# Designing an antibody against a Bordetella monooxygenase

The target is an antibiotic biosynthesis monooxygenase from Bordetella, possibly a single domain of it. The site spans a helical stretch, neighbouring strands and the loops around them. The binder is an antibody Fv, numbered sequentially along each chain.

Target sequence: MALHVIASFAARPESFKQVRELLISLIEPIRQDPGCIQCDLVTSADRPLELLFVEQWRGAPELERHLADPGIASVVQQAAPMLARPFSLERFTPVG

Starting design: VH: EVQLQQSGPELVKPGASVKISCKASGYSLKDAYINWMKQSPEKSLEWIGEIDTGSDKVTDNQKFKAKATLTVDKSSSTAYMQLKSLTSEDSAVYYCARDLYAYWGQGTSVTVSS VL: DIVLTQSPASLAVSLGQRATISCRASESIALYGVFFLQWYQQKPGQPPKVLIYAANILASGVPARFSGSGSGTDFSLNIHPVEEDDIAMYFCQQGFKTPWTFGGGTKLEIK

Here is the predicted structure of the unmutated complex.
Amino acid sequence: MALHVIASFAARPESFKQVRELLISLIEPIRQDPGCIQCDLVTSADRPLELLFVEQWRGAPELERHLADPGIASVVQQAAPMLARPFSLERFTPVG
Amino acid sequence: EVQLQQSGPELVKPGASVKISCKASGYSLKDAYINWMKQSPEKSLEWIGEIDTGSDKVTDNQKFKAKATLTVDKSSSTAYMQLKSLTSEDSAVYYCARDLYAYWGQGTSVTVSS
Amino acid sequence: DIVLTQSPASLAVSLGQRATISCRASESIALYGVFFLQWYQQKPGQPPKVLIYAANILASGVPARFSGSGSGTDFSLNIHPVEEDDIAMYFCQQGFKTPWTFGGGTKLEIK
């Protein structure tokens, strides 16, 4: 069944633009993955330095392949030291 | 340029409370995550919790949930940690830190003695 | 809680030689191929100072003689060449799952 994913990247103020550019570069590659149903990059209205990927994947195998993608990993690794706290990824199943 | 200045040493009796301050200079606390750590006399470090200064949301270590209360006053750019019901096991140096622990305060020594 | 086990507890190294400090996590601490493992240096009377982010990324202003490596659950901090200024306690720390936890520390001395 489909999986919903929220991945959170809270940038330091001085690095926000760099982090945003790195994460924007991931949108189209993720959307082109055949397992990806949805991928949007949004900011938090209450936390303007927090960038969230809101994603939906066809299933767990498709998500696990995405998490292992070296091209995605390389970009995330570049962003990691520019964050105000460790990034996170949470998996959800729809309730409604 | 970013500095975190903590309040001075505390010598207190068992059962008392203390409130440690952590004042930021060089930037606003508007967009920060302030973390608090305990370093016991054996030199081990424990994470107490984190306060998101934008929303006042606290993420805490359950071990310290009943012991420590984290707050922030944005107008004075000061974060606070209150420790209550102190025992000798609470004697330690307490640190505040931000930005993946890149900037640490100088530490506040708390000594609980009978 | 994720337990970080450092070894050795203390280490004496001659000036100019290599010091290696190990940190083992009780479970994997990776996401997107990024390891949530930091290294810190603490000199007497001072707060800790970050040396390494994400297992292998040198923090700004830290000398290139410090390096980090490892994957999965096994990580190392290397100092080469060791200088007198490196006499300190060293800690690893994980930021993968709360509560975030620290290793027990390694004391580096010059012999």
């Amino acid at each position: 069944m489909a999986l919903h994913v929220i991945a959170s990247f809270a940038a330091r103020p001085e690095s926000f633009k760099q982090v945003r550019e790195l994460l924007i570069s991931l949108i189209e590659p993720i959307r082109q993955d055949p397992g990806c149903i949805q991928c949007d990059l949004v900011t938090s209205a209450d936390r303007p330095l927090e960038l969230l990927f809101v994603e939906q994947w066809r299933g767990a195998p498709e998500l696990e392949r995405h998490l292992a993608d070296p091209g995605i990993a390389s970009v995330v690794q570049q962003a990691a030291p520019m964050l105000a706290r460790p990034f996170s990824l949470e998996r959800f199943t729809p309730v409604g | 340029e970013v500095q975190l200045q903590q309040s001075g040493p505390e010598l207190v009796k068992p059962g008392a409370s203390v409130k440690i301050s952590c004042k930021a200079s060089g930037y606003s606390l508007k967009d920060a995550y302030i973390n608090w750590m305990k370093q016991s006399p054996e030199k081990s470090l424990e994470w107490i919790g984190e306060i998101d200064t934008g929303s006042d949301k606290v993420t805490d270590n359950q071990k310290f949930k009943a012991k420590a209360t984290l707050t922030v006053d944005k107008s004075s750019s000061t974060a606070y940690m209150q420790l209550k019901s102190l025992t000798s096991e609470d004697s330690a140096v307490y640190y505040c830190a931000r930005d993946l622990y890149a900037y640490w305060g100088q530490g506040t020594s708390v000594t609980v003695s009978s | 809680d994720i337990v970080l086990t450092q070894s050795p507890a203390s280490l004496a190294v001659s000036l100019g030689q290599r010091a290696t400090i190990s940190c083992r996590a009780s479970e994997s601490i990776a996401l997107y191929g990024v390891f949530f493992l930091q290294w810190y240096q603490q000199k007497p009377g001072q707060p800790p100072k970050v040396l390494i982010y994400a297992a292998n990324i040198l923090a700004s202003g830290v000398p290139a003689r410090f390096s980090g490596s490892g994957s999965g659950t096994d990580f190392s901090l290397n100092i080469h060449p060791v200088e007198e200024d490196d006499i300190a306690m060293y800690f690893c720390q994980q930021g993968f799952k709360t509560p975030w936890t620290f290793g027990g520390g390694t004391k580096l001395e010059i012999k």

All structures and outcomes here are computed by a model and have not been verified by measurement. Each step is compared with the baseline, the best design so far, and substitutions carry forward only where stated.

## The light-chain CDR-L1 loop

Problem 1. What does light-chain L31->Y/G33->E do in CDR-L1?

Solution. Predicted affinity falls sharply. In the baseline, L31 lies against target F87, S88 and L89, and the G33 backbone hydrogen-bonds to target Q77. The variant cannot be placed reliably, so its contacts are unknown. Added bulk or the new charge may be responsible, but the substitutions cannot be separated.

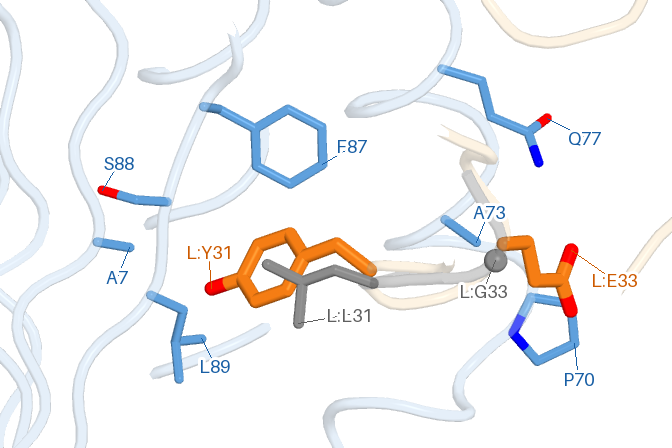
Light-chain L31->Y/G33->E is overlaid on the earlier pose near target Q77, F87 and L89, with old side chains gray, new ones orange and target residues blue. Here and below, any dashes link polar atoms that lie close in one sampled model; the text follows the consensus of the predictions, so the two can differ.

Problem 2. How does light-chain Y32->I/F36->Y fare?

Solution. It is predicted to bind worse. Y32 hydrogen-bonds to target H66 and nestles among H66, L67, I72, V76, F87 and L89, whereas isoleucine reaches only L67 and F87. Y36 keeps phenylalanine's contacts with target P86 and F87 and adds a hydrogen bond to the F87 backbone. The underfilled pocket is the likelier cause, though neither substitution is tested alone.

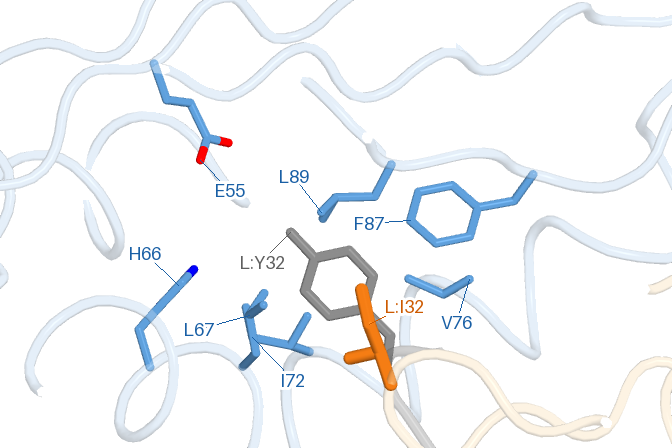
Light-chain Y32->I is shown with target H66, L67, I72, V76, F87 and L89.

## Heavy-chain CDR-H2 and the target's R85

Problem 3. What follows from heavy-chain E50->Q?

Solution. The modelled interface deteriorates badly. E50 forms a salt bridge with target R85, and without it the model finds no dependable binding arrangement. Glutamine is nearly the same shape but neutral, so the negative charge appears to be what matters.

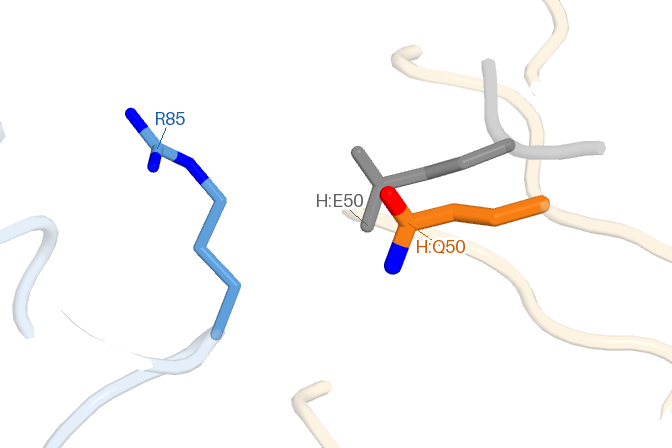
Heavy-chain E50->Q is shown with target R85.

## Light-chain contacts and heavy-chain CDR-H1

Problem 4. What is the effect of light-chain Y32->S alone?

Solution. It comes out far behind in the prediction. Serine hydrogen-bonds to the backbone of target L67 but gives up all the ring's packing. Light-chain L31 and V34 also lose contacts, and a new bond from heavy-chain Y103 to target E14 does not compensate. This largely hydrophobic pocket seems to need a large occupant, which may also steady the loop.

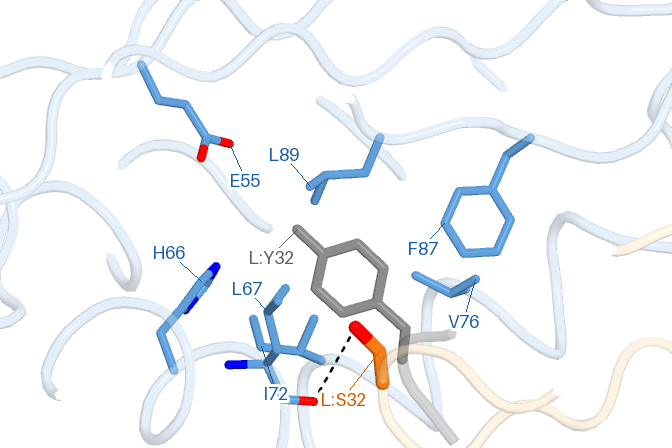
Light-chain Y32->S is shown with target H66, L67, I72, V76, F87 and L89.

Problem 5. What happens with heavy-chain Y33->Q/light-chain L31->V?

Solution. The pair is expected to hurt greatly, and the complex becomes uncertain. Heavy-chain Y33 rests against target A10, R47, A84 and R85 and hydrogen-bonds to R47. Glutamine lacks that broad ring, while valine has less reach than leucine toward target F87 to L89. Either loss could explain the result.

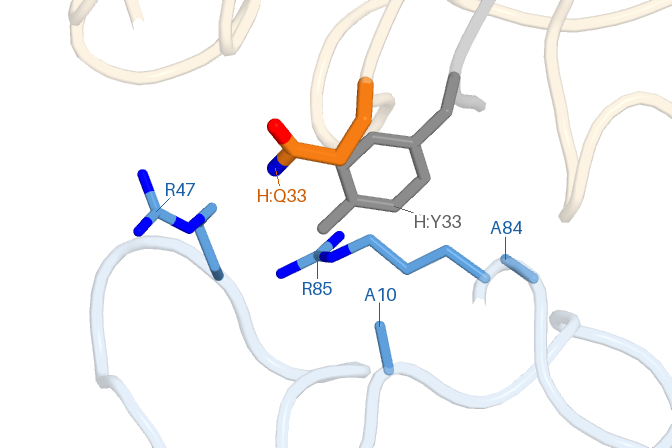
Heavy-chain Y33->Q is shown with target A10, R47, A84 and R85.

Problem 6. How does light-chain V34->L/Y53->W, in CDR-L1 and the framework, compare?

Solution. Predicted affinity falls steeply, with no trustworthy placement of the binder. In the baseline, V34 fits against target V76, Q77 and F87, and Y53 touches target P81. Both replacements are larger, so crowding at either position is plausible.

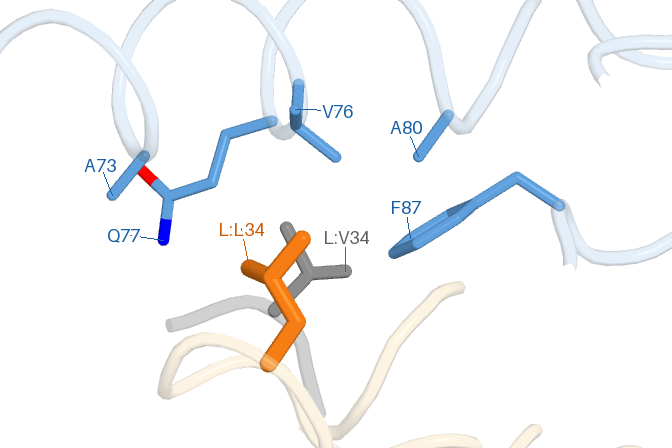
Light-chain V34->L is shown with target A73, V76, Q77, A80 and F87.

Problem 7. What does light-chain V34->L do by itself?

Solution. It is predicted to bind far worse, again without a settled arrangement. This substitution suffices to explain the previous step, leaving Y53->W unjudged. Leucine is longer than valine and branches farther out, so the space beside target V76 and F87 probably demands a compact shape.

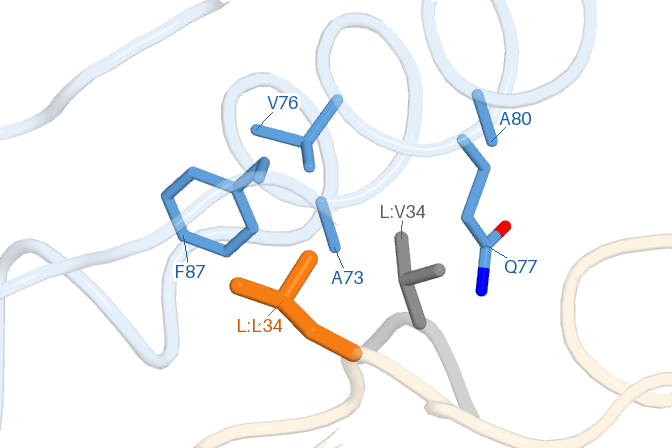
Light-chain V34->L is shown with target A73, V76, Q77, A80 and F87.

## Around the target's P86 and F87

Problem 8. What does light-chain G95->L bring to CDR-L3?

Solution. The modelled interface improves. Glycine only grazes target P86, while leucine sits against its ring, as light-chain W100 also does. Covering more of this nonpolar surface probably explains the gain. The substitution joins the baseline.

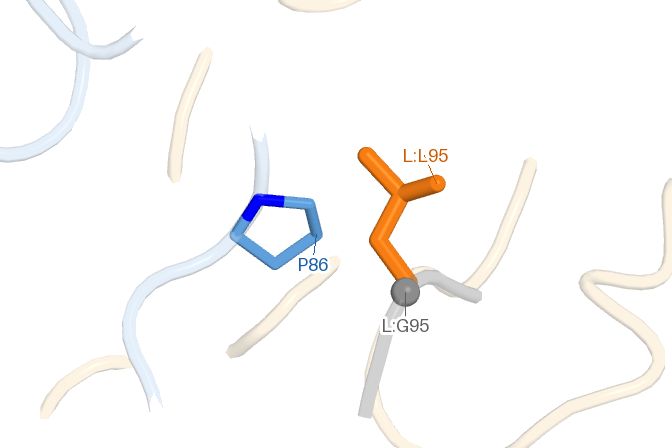
Light-chain G95->L is shown with target P86.

Problem 9. How does light-chain F36->L fare in CDR-L1?

Solution. Predicted affinity rises. Leucine keeps the contact with target F87 but releases P86. Elsewhere on the light chain, Y32 gains a hydrogen bond to target E55, V34 reaches target A73, and the A54 backbone bonds to target Q77. A smaller side chain may let the loops settle differently, perhaps because light-chain L95 now covers P86. The substitution is kept.

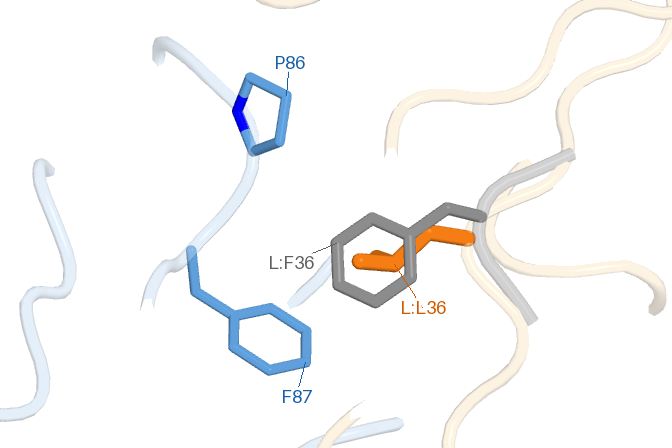
Light-chain F36->L is shown with target P86 and F87.

## The margins of the site

Problem 10. What comes of heavy-chain A32->S/V58->T, in CDR-H1 and CDR-H2?

Solution. The prediction is essentially unchanged, and the baseline stays. A32 only brushes target R47, and serine makes no lasting contact. Position 58 does not engage the target with either residue, so the new hydroxyls seem to have little to act on.

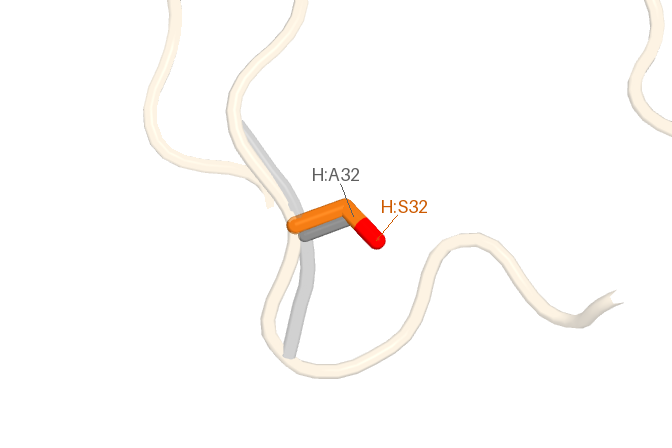
Heavy-chain A32->S is shown with no target residue close enough to draw.

Problem 11. What does light-chain A30->M/G33->L do in CDR-L1?

Solution. It comes out ahead in the prediction. G33 barely reaches target L67 and A73, whereas leucine lies against A68 and A73, a small nonpolar patch. Position 30 has no stable target contact before or after, so L33 is the likelier contributor, though it is not isolated. The contacts gained in step 9 disappear, suggesting they are dispensable. Both substitutions enter the baseline.

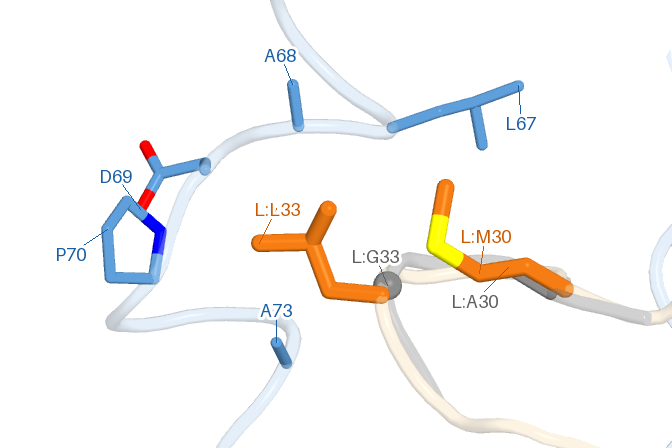
Light-chain A30->M/G33->L is shown with target L67, A68, D69, P70 and A73.

## CDR-L3 and CDR-H2 at the target's loops

Problem 12. What is the effect of light-chain L95->D?

Solution. It is expected to hurt. Aspartate still touches target P86, but a proline ring offers its charge no partner. Heavy-chain L100 loses its backbone bond to target A84 and its contact with R85, while heavy-chain D99 loses its bond to target R12 and picks up contact with A84. The charge apparently unsettles the neighbouring CDR-H3.

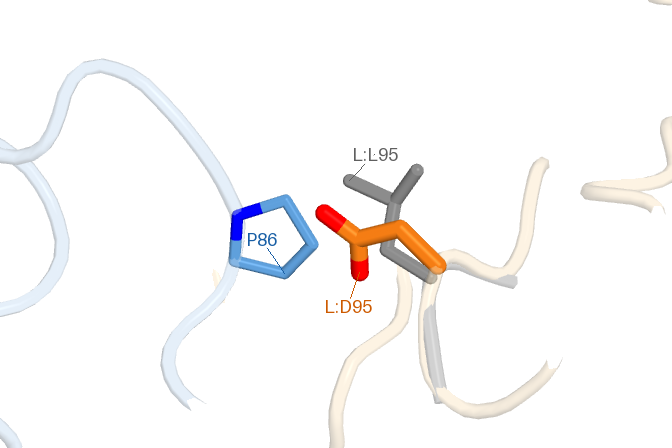
Light-chain L95->D is shown with target P86.

Problem 13. How does heavy-chain D52->W compare?

Solution. Predicted affinity holds about level, so the baseline is retained. The salt bridge to target R47 gives way to tryptophan lying against R47 and hydrogen-bonding to target D46. Heavy-chain S55 also bonds to D46, and light-chain Y32 reaches target F9. These gains seem to offset the lost charge pair, so this salt bridge looks replaceable.

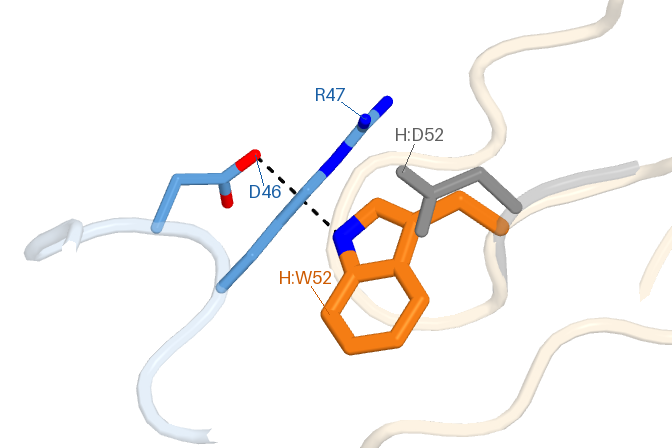
Heavy-chain D52->W is shown with target D46 and R47.

## CDR-L1 and the heavy-chain loops

Problem 14. What follows from heavy-chain S55->Y/light-chain L33->Y?

Solution. The modelled interface deteriorates greatly. Heavy-chain Y55 touches target R47, where serine had no steady partner. Light-chain Y33 keeps target A68, loses A73 and forms a backbone bond with L67, while light-chain Y32 gains target A7. These contacts do not explain so large a drop, and either tyrosine could be responsible.

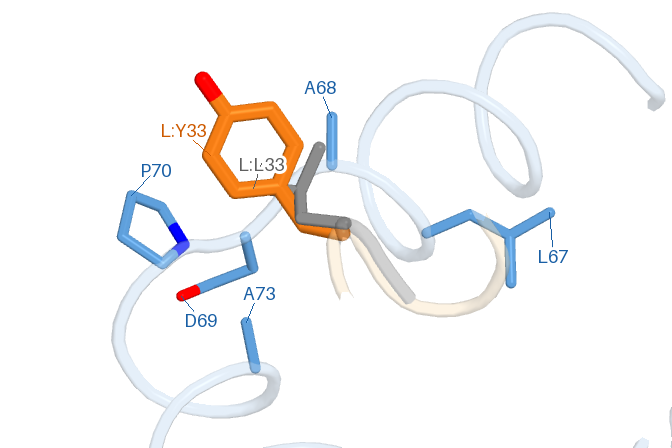
Light-chain L33->Y is shown with target L67, A68, D69, P70 and A73.

Problem 15. What happens with heavy-chain L100->S/light-chain Y32->H?

Solution. Predicted affinity falls a long way. In CDR-H3, serine keeps the backbone bond to target A84 but trades packing against R85 and P86 for bonds to the L83 and R85 backbones. Histidine bonds to the target L67 backbone and still touches L67, I72 and F87, but loses H66, V76 and L89. The new hydrogen bonds apparently cannot repay the lost nonpolar contact, though each substitution's share is unknown.

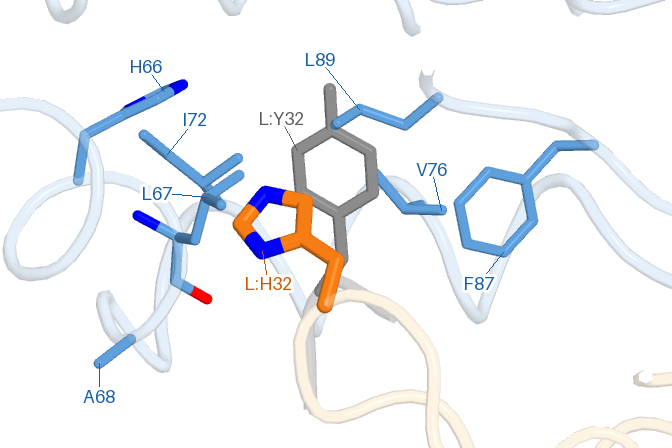
Light-chain Y32->H is shown with target H66, L67, I72, V76, F87 and L89.

Problem 16. What does light-chain L31->R do?

Solution. It is predicted to bind worse. Arginine preserves the contacts with target F87, S88 and L89 and adds a bond to the F87 backbone, while light-chain Y32 bonds to target H66. The contacts alone do not account for the decline. Partly burying a charge without an acidic partner may be the cost.

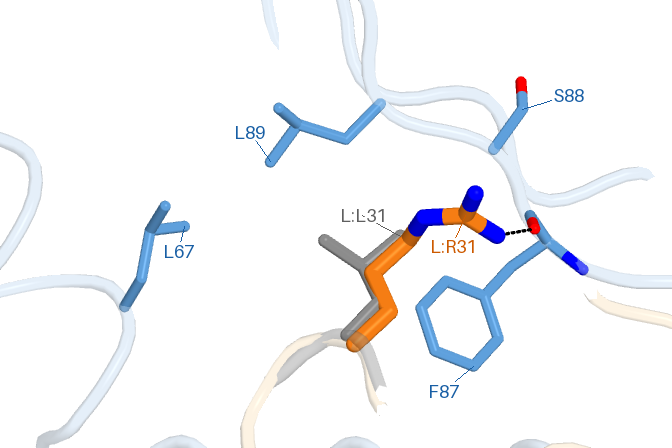
Light-chain L31->R is shown with target L67, F87, S88 and L89.

## The assembled interface

The best design is the baseline from step 11, carrying light-chain A30->M/G33->L/F36->L/G95->L. It comes out far ahead of the start in the prediction, with a confidently modelled interface.

Final design: VH: EVQLQQSGPELVKPGASVKISCKASGYSLKDAYINWMKQSPEKSLEWIGEIDTGSDKVTDNQKFKAKATLTVDKSSSTAYMQLKSLTSEDSAVYYCARDLYAYWGQGTSVTVSS VL: DIVLTQSPASLAVSLGQRATISCRASESIMLYLVFLLQWYQQKPGQPPKVLIYAANILASGVPARFSGSGSGTDFSLNIHPVEEDDIAMYFCQQLFKTPWTFGGGTKLEIK

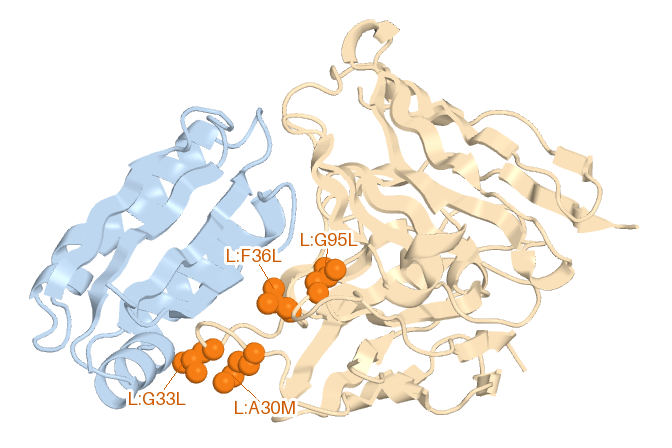
The whole final complex shows the target in pale blue, the binder in pale orange and side chains that differ from the start as orange spheres.

## What this target wants

The predictions favor a hydrophobic light-chain surface anchored by Y32, whose large ring fills the pocket around target L67, I72, V76, F87 and L89. Beside it they favor a compact valine at 34 and leucines at 31, 36 and 95, covering target P86 to L89. Leucine at light-chain 33 also appears to suit target A68 and A73, though its gain is modelled only together with M30.

On the heavy chain, the predictions favor a negative charge at 50 facing target R85. They also support keeping Y33 against target R47 and R85 and L100 against R85 and P86, although these are changed only in pairs. Heavy-chain 52 accepts aspartate or tryptophan, and 32 and 58 tolerate small polar residues.

The predictions argue against shrinking light-chain Y32, lengthening light-chain V34, neutralizing heavy-chain E50, or placing arginine at light-chain 31 or aspartate at light-chain 95. Across this site, they generally favor well-fitted nonpolar contact over extra hydrogen bonds.